The target was a bacterial protein containing a histidine phosphotransfer (HPt) domain. Its site combined a largely hydrophobic helical surface with a glycine-rich loop whose backbone was open to hydrogen bonding.

Target sequence: MNELKYDIKKIVEFLGGGIDETIIASLIGIFVSSVNDEFPAFAEAVAADDRSAIHKIGHKLKGSSANLGFEYFRKLCEDLEQHARNDLDFDYKAAFEQLGTEKQSIEEWFDSVKADYGL

Starting antibody Fv: VH: QVQLQQSGAELVKPGASVKLSCTPSGFSLRDLLVQWVKQRPEQGLEWIGRILAASNYKKYDPKFQGKATITADTSSNTAYLQLSSLTSEDTAVYYCASGLVFDGGIIPFAYWGQGTTVTVSS VL: DIEMTQSPSSLGVSVGEKVTMSCKSSQNLFYSGNGINFLAWYQQKPGQSPKLLIYWASNRYSGVPDRFTGTGSGTDFTLTISSVKAEDLAVYYCQQDRDVPFTFGAGTKLELK

In silico complex, binder last:
Amino acid sequence: MNELKYDIKKIVEFLGGGIDETIIASLIGIFVSSVNDEFPAFAEAVAADDRSAIHKIGHKLKGSSANLGFEYFRKLCEDLEQHARNDLDFDYKAAFEQLGTEKQSIEEWFDSVKADYGL
Amino acid sequence: QVQLQQSGAELVKPGASVKLSCTPSGFSLRDLLVQWVKQRPEQGLEWIGRILAASNYKKYDPKFQGKATITADTSSNTAYLQLSSLTSEDTAVYYCASGLVFDGGIIPFAYWGQGTTVTVSS
Amino acid sequence: DIEMTQSPSSLGVSVGEKVTMSCKSSQNLFYSGNGINFLAWYQQKPGQSPKLLIYWASNRYSGVPDRFTGTGSGTDFTLTISSVKAEDLAVYYCQQDRDVPFTFGAGTKLELK
């Protein structure tokens, strides 16, 4: 559905400064790897209703996504983080399921473009 | 807070090469955009280039291409600056620095190592 | 390359005085895409490495005292110390990260009388 949802050129145009498409593509690769490394522990935390772990992992992944233009991913992490931080009733499993769908969308998009940057 | 530990002072002869190291403590090098800066008293601060250790990304100021080689070894958690064909113009303090990612941007020089003095003596 | 020009090259002050120093760039550092001025200020005390004070022209970095204020936009920027302390003896550098290669000014040396 959203195969054109993400655009490295638009991220570069927004960020400006000494940023180019190659560094952004490289940072996205690092982000995807970091998410894959953290996701098993995040899923376990959600399944166990471990509010402390949900807060910690959600905070980390929110920070990782913020500057790469993955706003929906960031928002889902923020929702998980803030509700867990405040020990609030919240459908953590549903939010995490949406995060997993967004993770896959980002991965599929990045796989479609990464060869353009030697990745 | 990231601390960047740099290798010790170097006294070297013209024409030689030197390899300087920069090791973050408390952080994985894979998470850092490492930058190198040269400082001479009368020439000020000069950006040499940067490396993203988890990828093949490097960028140099054209003035330093051929002089400087930036590398990283994630298994030793260490970034390197190699300077070749040394001359008196290479006598300087060399810093590694790391960027910081904030909302909407990257700050390339948020953390600095203590510097490594290289003295090229004829 | 973007040239960065700082003035004055040195400045003598007494404790408690207000200090201003100038940084001018040869090209516009304001980026309309995000509204950021890509200008930073660093403090370097004798025998120490540089230390970030101000990023994006006016944002104080964590732990920096509020007597340090960055202002300006475009090509003209100012660092102000509202009431100088003895510990502020240093060289102050501006730096642009609008475009590579990143470039620094030559510095303003702050000396206490």

All structures were modelled, and every effect described here rests on a computed assessment of the interface rather than on measurement. Numbering runs sequentially along each chain. Binder residues are marked heavy or light, and unmarked residues belong to the target. Each variant was built on and compared with the reference, the best design up to that point.

Heavy p.Gly104Pro + p.Ile107Leu changed two CDR-H3 residues: a glycine whose backbone hydrogen-bonded to Asn67, and an isoleucine without a steady partner. The pair was expected to help and became the reference. The proline only grazed Asn67, the leucine made no lasting contact, and some packing elsewhere disappeared. The contacts did not explain the gain, though proline may have stiffened the loop.

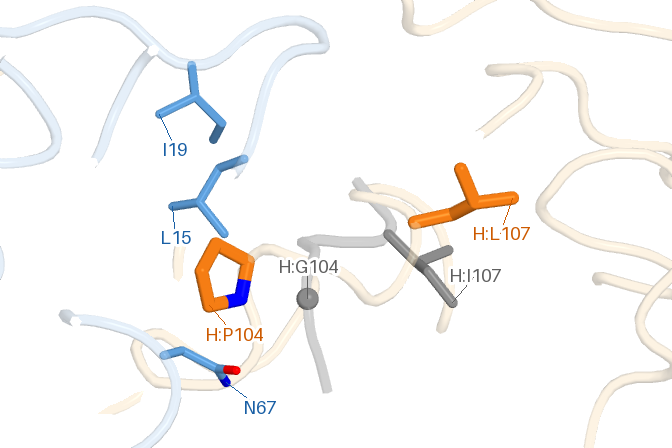
Heavy p.Gly104Pro + p.Ile107Leu with Leu15, Ile19 and Asn67, the old binder overlaid on the new pose (old side chains gray, new orange, target blue). In every panel, a dashed line is a polar contact in that particular model; some don't hold up in repeat predictions, and the text doesn't count them.

In heavy p.Ile106Phe + light p.Gly33Ser, the CDR-H3 isoleucine had lacked stable contact and the CDR-L1 glycine had brushed Glu13. Predicted to bind more tightly, this variant replaced the reference. The phenylalanine lay against Ile19, while the serine met Phe14 and hydrogen-bonded to the Glu13 backbone. Either could have helped by engaging underused surface.

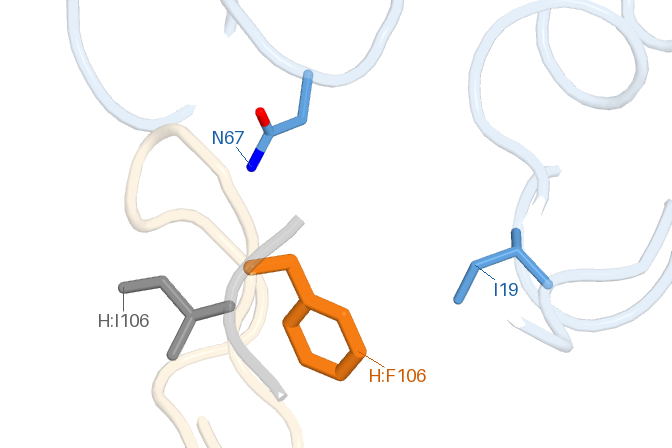
Heavy p.Ile106Phe with Ile19 and Asn67.

Heavy p.Leu52Ile + p.Pro108Leu altered a CDR-H2 leucine resting on Leu27 and Ile30, and a CDR-H3 proline with no regular contact. Predicted binding was essentially unchanged, so the reference stood. The isoleucine shifted to Ile23, and heavy Phe106 reached Ile23 and Leu27 as heavy Phe102 left Leu27 and Leu68, suggesting an even trade.

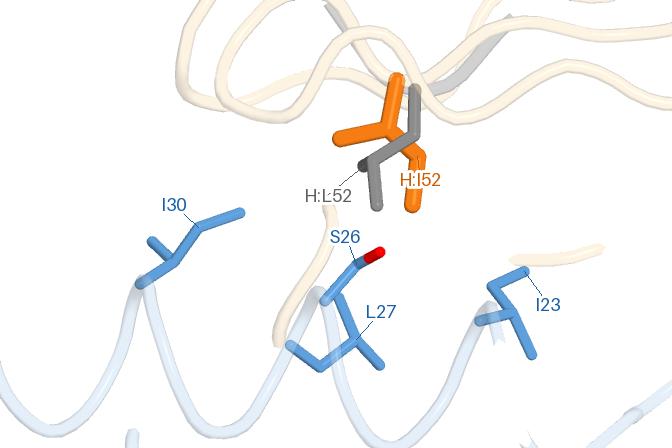
Heavy p.Leu52Ile with Ile23, Ser26, Leu27 and Ile30.

Next came heavy p.Gly105Gln + light p.Tyr31Phe + light p.Asn34Met. The glycine had skimmed Asn67; in CDR-L1, the tyrosine had hydrogen-bonded to the backbone of Glu13, and the asparagine to that of Phe14 and Leu15. The combination was computed to be unfavorable and was dropped. Both light-chain replacements still packed against the target but lost those bonds, and the glutamine found no partner. Nonpolar contact was probably a poor substitute for pairing with the polar backbone.

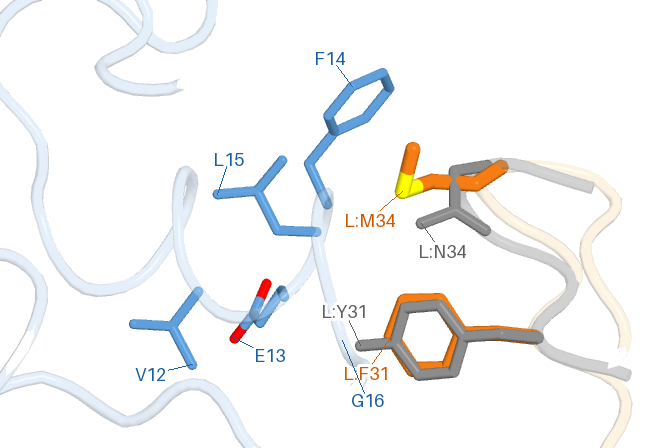
Light p.Tyr31Phe + p.Asn34Met with the target stretch from Val12 to Gly16.

Heavy p.Asp31Glu + heavy p.Val101Ile + light p.Ser33Lys replaced an unengaged CDR-H1 aspartate, a CDR-H3 valine that touched Leu27 and bonded through its backbone to Asn67, and the serine at Glu13 and Phe14. By the model, binding was about as likely as before, and the reference stayed. The isoleucine spanned Leu27 and Ile30, and the lysine formed a salt bridge with Glu13, but the loss of the old hydrogen bonds may have offset these gains.

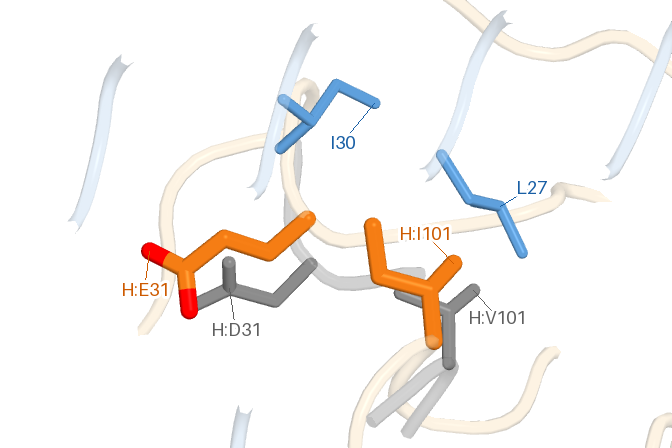
Heavy p.Asp31Glu + p.Val101Ile with Leu27 and Ile30.

Before heavy p.Arg50Val + light p.Val100Tyr, the CDR-H2 arginine had hydrogen-bonded to the backbone of Gly18, a residue the CDR-L3 valine scarcely reached. The variant was predicted to bind much more weakly and was discarded. Heavy Val50 held no contact, although the tyrosine bonded to the Gly18 backbone and leaned on Ile23. Either the arginine was hard to replace or the bulky ring suited the loop poorly.

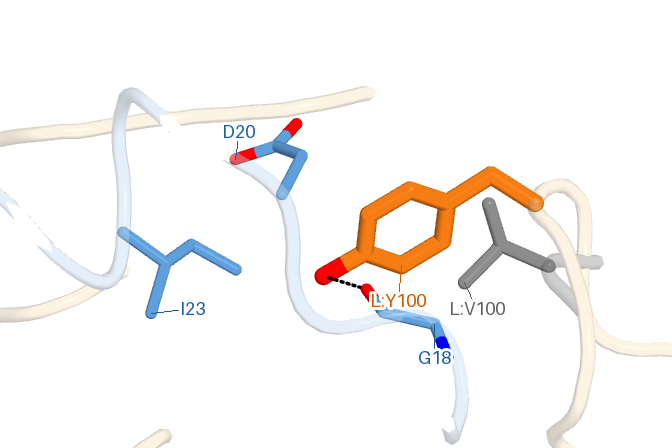
Light p.Val100Tyr with Gly18, Asp20 and Ile23.

Heavy p.Arg30Trp + heavy p.Leu52Arg + light p.Tyr31Ser changed a CDR-H1 arginine grazing Ile30, the leucine on Leu27 and Ile30, and the tyrosine lying along Glu13, Leu15 and Gly16. These mutations were expected to hurt badly and were not kept. The binder could not be placed reliably, so new contacts were unknown. A charge facing the hydrophobic helix and the missing aromatic ring were both plausible causes.

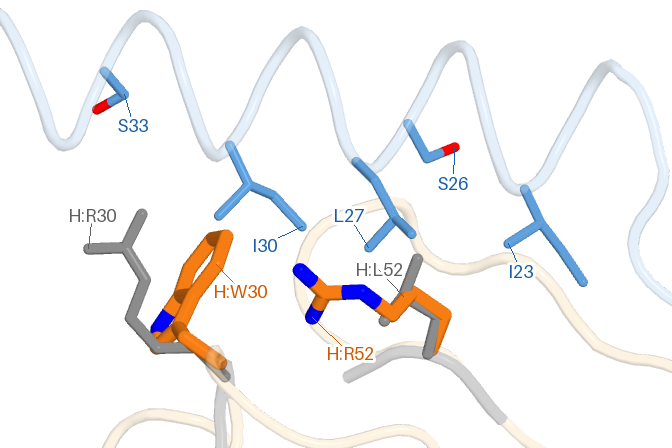
Heavy p.Arg30Trp + p.Leu52Arg, overlaid on the earlier design's pose, with Ile23, Ser26, Leu27, Ile30 and Ser33.

Both arginines in heavy p.Arg50Phe + light p.Arg98Ala had bonded to the Gly18 backbone, the light one through its own main chain. The change was computed to be strongly unfavorable and was set aside. The alanine preserved its bond, whereas the phenylalanine merely rested on Ile23, and light Tyr31 lost hold of Glu13. This again suggested a need for a hydrogen-bond donor at heavy position 50, without isolating it.

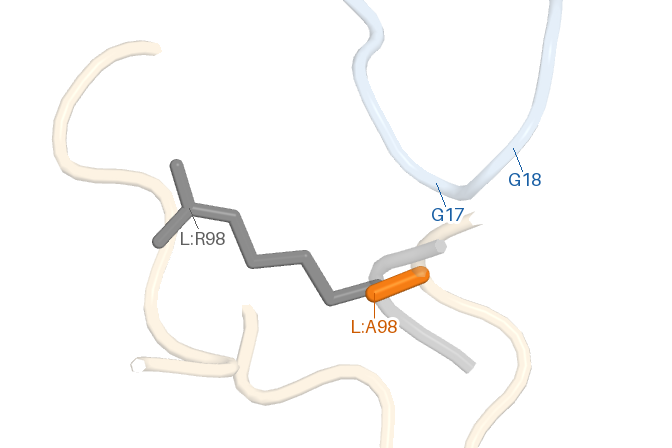
Light p.Arg98Ala with Gly17 and Gly18.

Heavy p.Leu52Ile + heavy p.Val101Ile + light p.Ser33Lys revisited the leucine on Leu27 and Ile30, the valine at Leu27 and Asn67, and the serine at Glu13 and Phe14. Tighter binding was predicted, and all three were carried forward. Heavy Ile52 covered Ile23 and Leu27, heavy Ile101 covered Leu27 and Ile30, and the lysine paired with Glu13. Heavy Phe106 also reached Leu27. Each mutation had appeared in a neutral variant, so the benefit seemed to depend on context, perhaps on the isoleucines sharing the helix face.

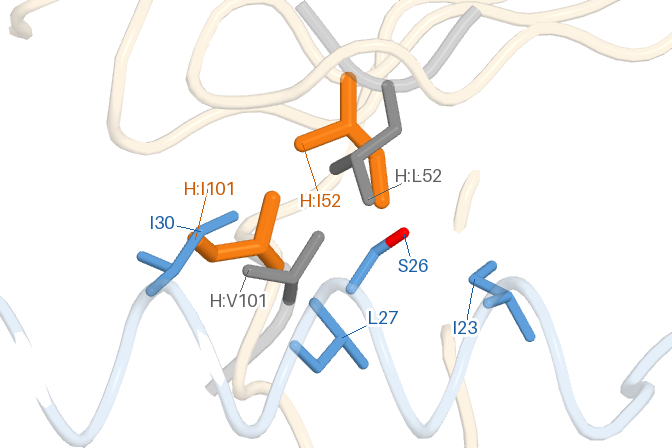
Heavy p.Leu52Ile + p.Val101Ile with Ile23, Ser26, Leu27 and Ile30.

Heavy p.Ile101Thr + light p.Tyr31Asn + light p.Asp97Ser exchanged the isoleucine on Leu27 and Ile30, the tyrosine along Glu13, Leu15 and Gly16, and a CDR-L3 aspartate bonded backbone to backbone with Gly18. By the model, this variant was far less likely to bind, and the reference held. All three replacements made hydrogen bonds, but the old packing vanished, and heavy Phe102 left Leu27, Ile30 and Phe31. Hydrogen bonds apparently could not make up for lost nonpolar burial.

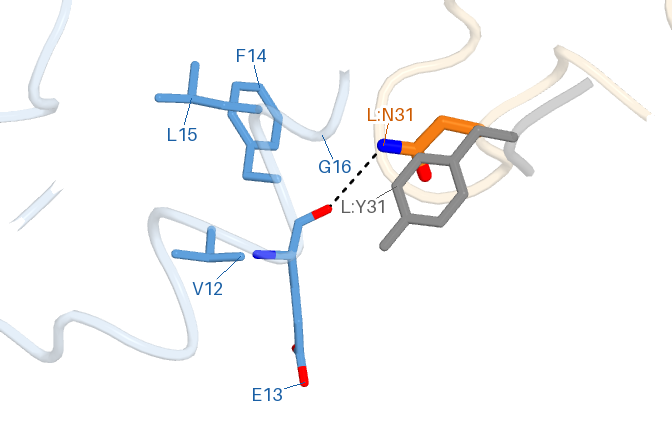
Light p.Tyr31Asn with target residues Val12 through Gly16.

In heavy p.Arg50Gly + heavy p.Phe102Asn + light p.Phe38Tyr, the arginine had bonded to Gly18, the CDR-H3 phenylalanine had nestled among Leu27, Ile30, Phe31 and Ser64, and the CDR-L1 phenylalanine had covered Gly16 and Gly17. Much weaker binding was predicted, and the mutations were abandoned. No dependable pose emerged, possibly because anchors on both loop and helix had been removed together.

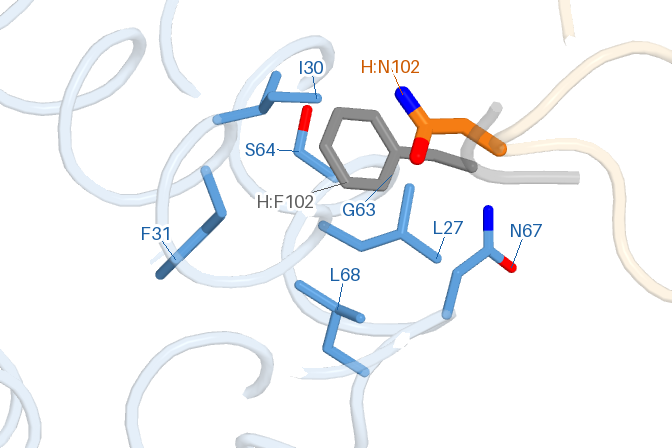
Heavy p.Phe102Asn with Leu27, Ile30, Phe31, Gly63, Ser64, Asn67 and Leu68.

Heavy p.Asp31Glu + p.Pro108Leu involved two residues without steady target contact. The pair was computed to be favorable and entered the reference. Neither replacement engaged the target, but heavy Phe106 gained Ile23 and heavy Leu107 settled on Gly18 and Ile19, while heavy Phe102 released Leu27. The effect was probably indirect, perhaps a repositioning of CDR-H3.

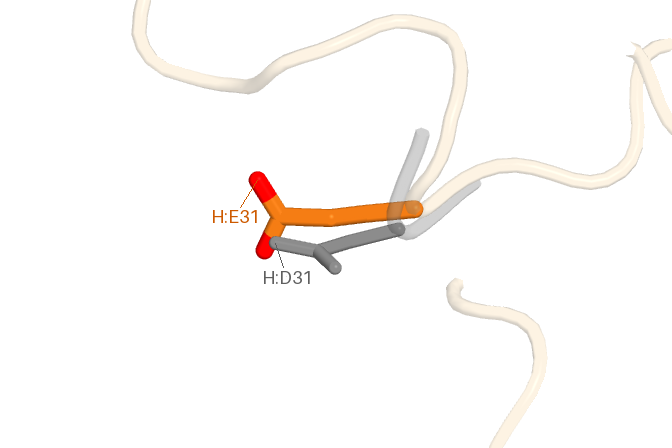
Heavy p.Asp31Glu, with no target residue near enough to draw.

Heavy p.Ile101Val + p.Phe102Ile altered neighbors that had touched Leu27 and Ile30, and Ile30, Phe31 and Ser64, respectively. Expected to hurt considerably, the pair was rejected. Both replacements made only glancing contact, and heavy Lys59 lost its salt bridge with Asp20. Since valine had served in earlier references, the missing ring was the likelier cause.

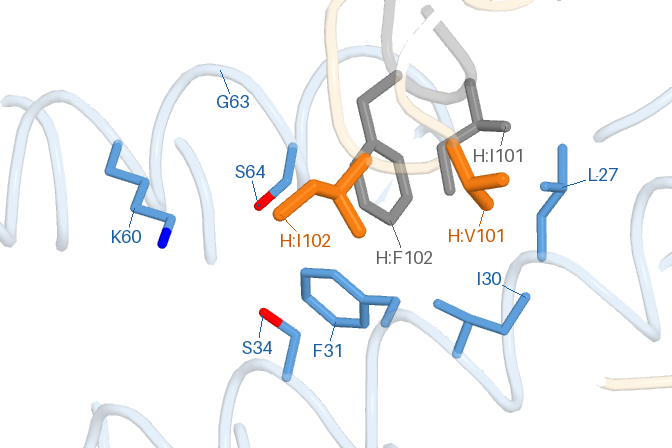
Heavy p.Ile101Val + p.Phe102Ile with Leu27, Ile30, Phe31, Ser34, Lys60, Gly63 and Ser64.

Light p.Tyr31Ile + p.Phe38His replaced the rings that together had lined Glu13, Leu15, Gly16 and Gly17. The variant was predicted to bind far more weakly and was not adopted. The isoleucine only brushed Gly16 and the histidine Leu15, and the hydrogen bond to Glu13 was gone. Broad, flat rings probably fitted this glycine-rich backbone better than branched or smaller polar groups.

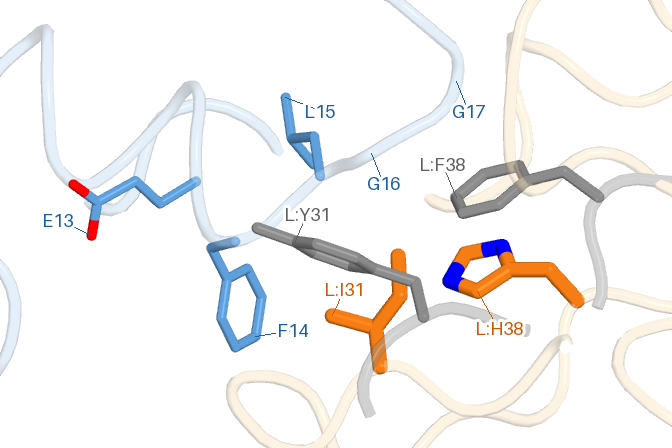
Light p.Tyr31Ile + p.Phe38His with the target segment from Glu13 to Gly17.

The best design carried heavy p.Asp31Glu + p.Leu52Ile + p.Val101Ile + p.Gly104Pro + p.Ile106Phe + p.Ile107Leu + p.Pro108Leu and light p.Gly33Lys. Its interface was modelled with confidence, and it was predicted to bind far more tightly than the starting Fv.

Final sequence: VH: QVQLQQSGAELVKPGASVKLSCTPSGFSLRELLVQWVKQRPEQGLEWIGRIIAASNYKKYDPKFQGKATITADTSSNTAYLQLSSLTSEDTAVYYCASGLIFDPGFLLFAYWGQGTTVTVSS VL: DIEMTQSPSSLGVSVGEKVTMSCKSSQNLFYSKNGINFLAWYQQKPGQSPKLLIYWASNRYSGVPDRFTGTGSGTDFTLTISSVKAEDLAVYYCQQDRDVPFTFGAGTKLELK

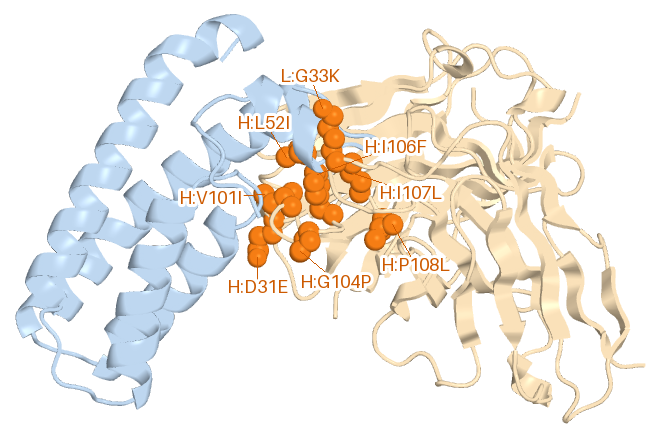
The whole final complex, with the target pale blue, the binder pale orange and side chains differing from the start as orange spheres.

The predictions favored two kinds of recognition, although grouped mutations left individual contributions uncertain. The hydrophobic surface of Ile19, Ile23, Leu27, Ile30 and Phe31 called for nonpolar bulk: isoleucines at heavy 52 and 101, phenylalanines at heavy 102 and 106, and leucine at heavy 107. The stretch from Glu13 to Gly18 called for aromatic rings at light 31 and 38, with side-chain hydrogen bonds to its backbone from light Tyr31, light Asn34 and heavy Arg50. Light Lys33 and heavy Lys59 complemented the charges of Glu13 and Asp20. The predictions went against variants that shrank the rings at light 31, light 38 or heavy 102, removed those hydrogen-bond donors, or turned polar or charged side chains toward the hydrophobic helix.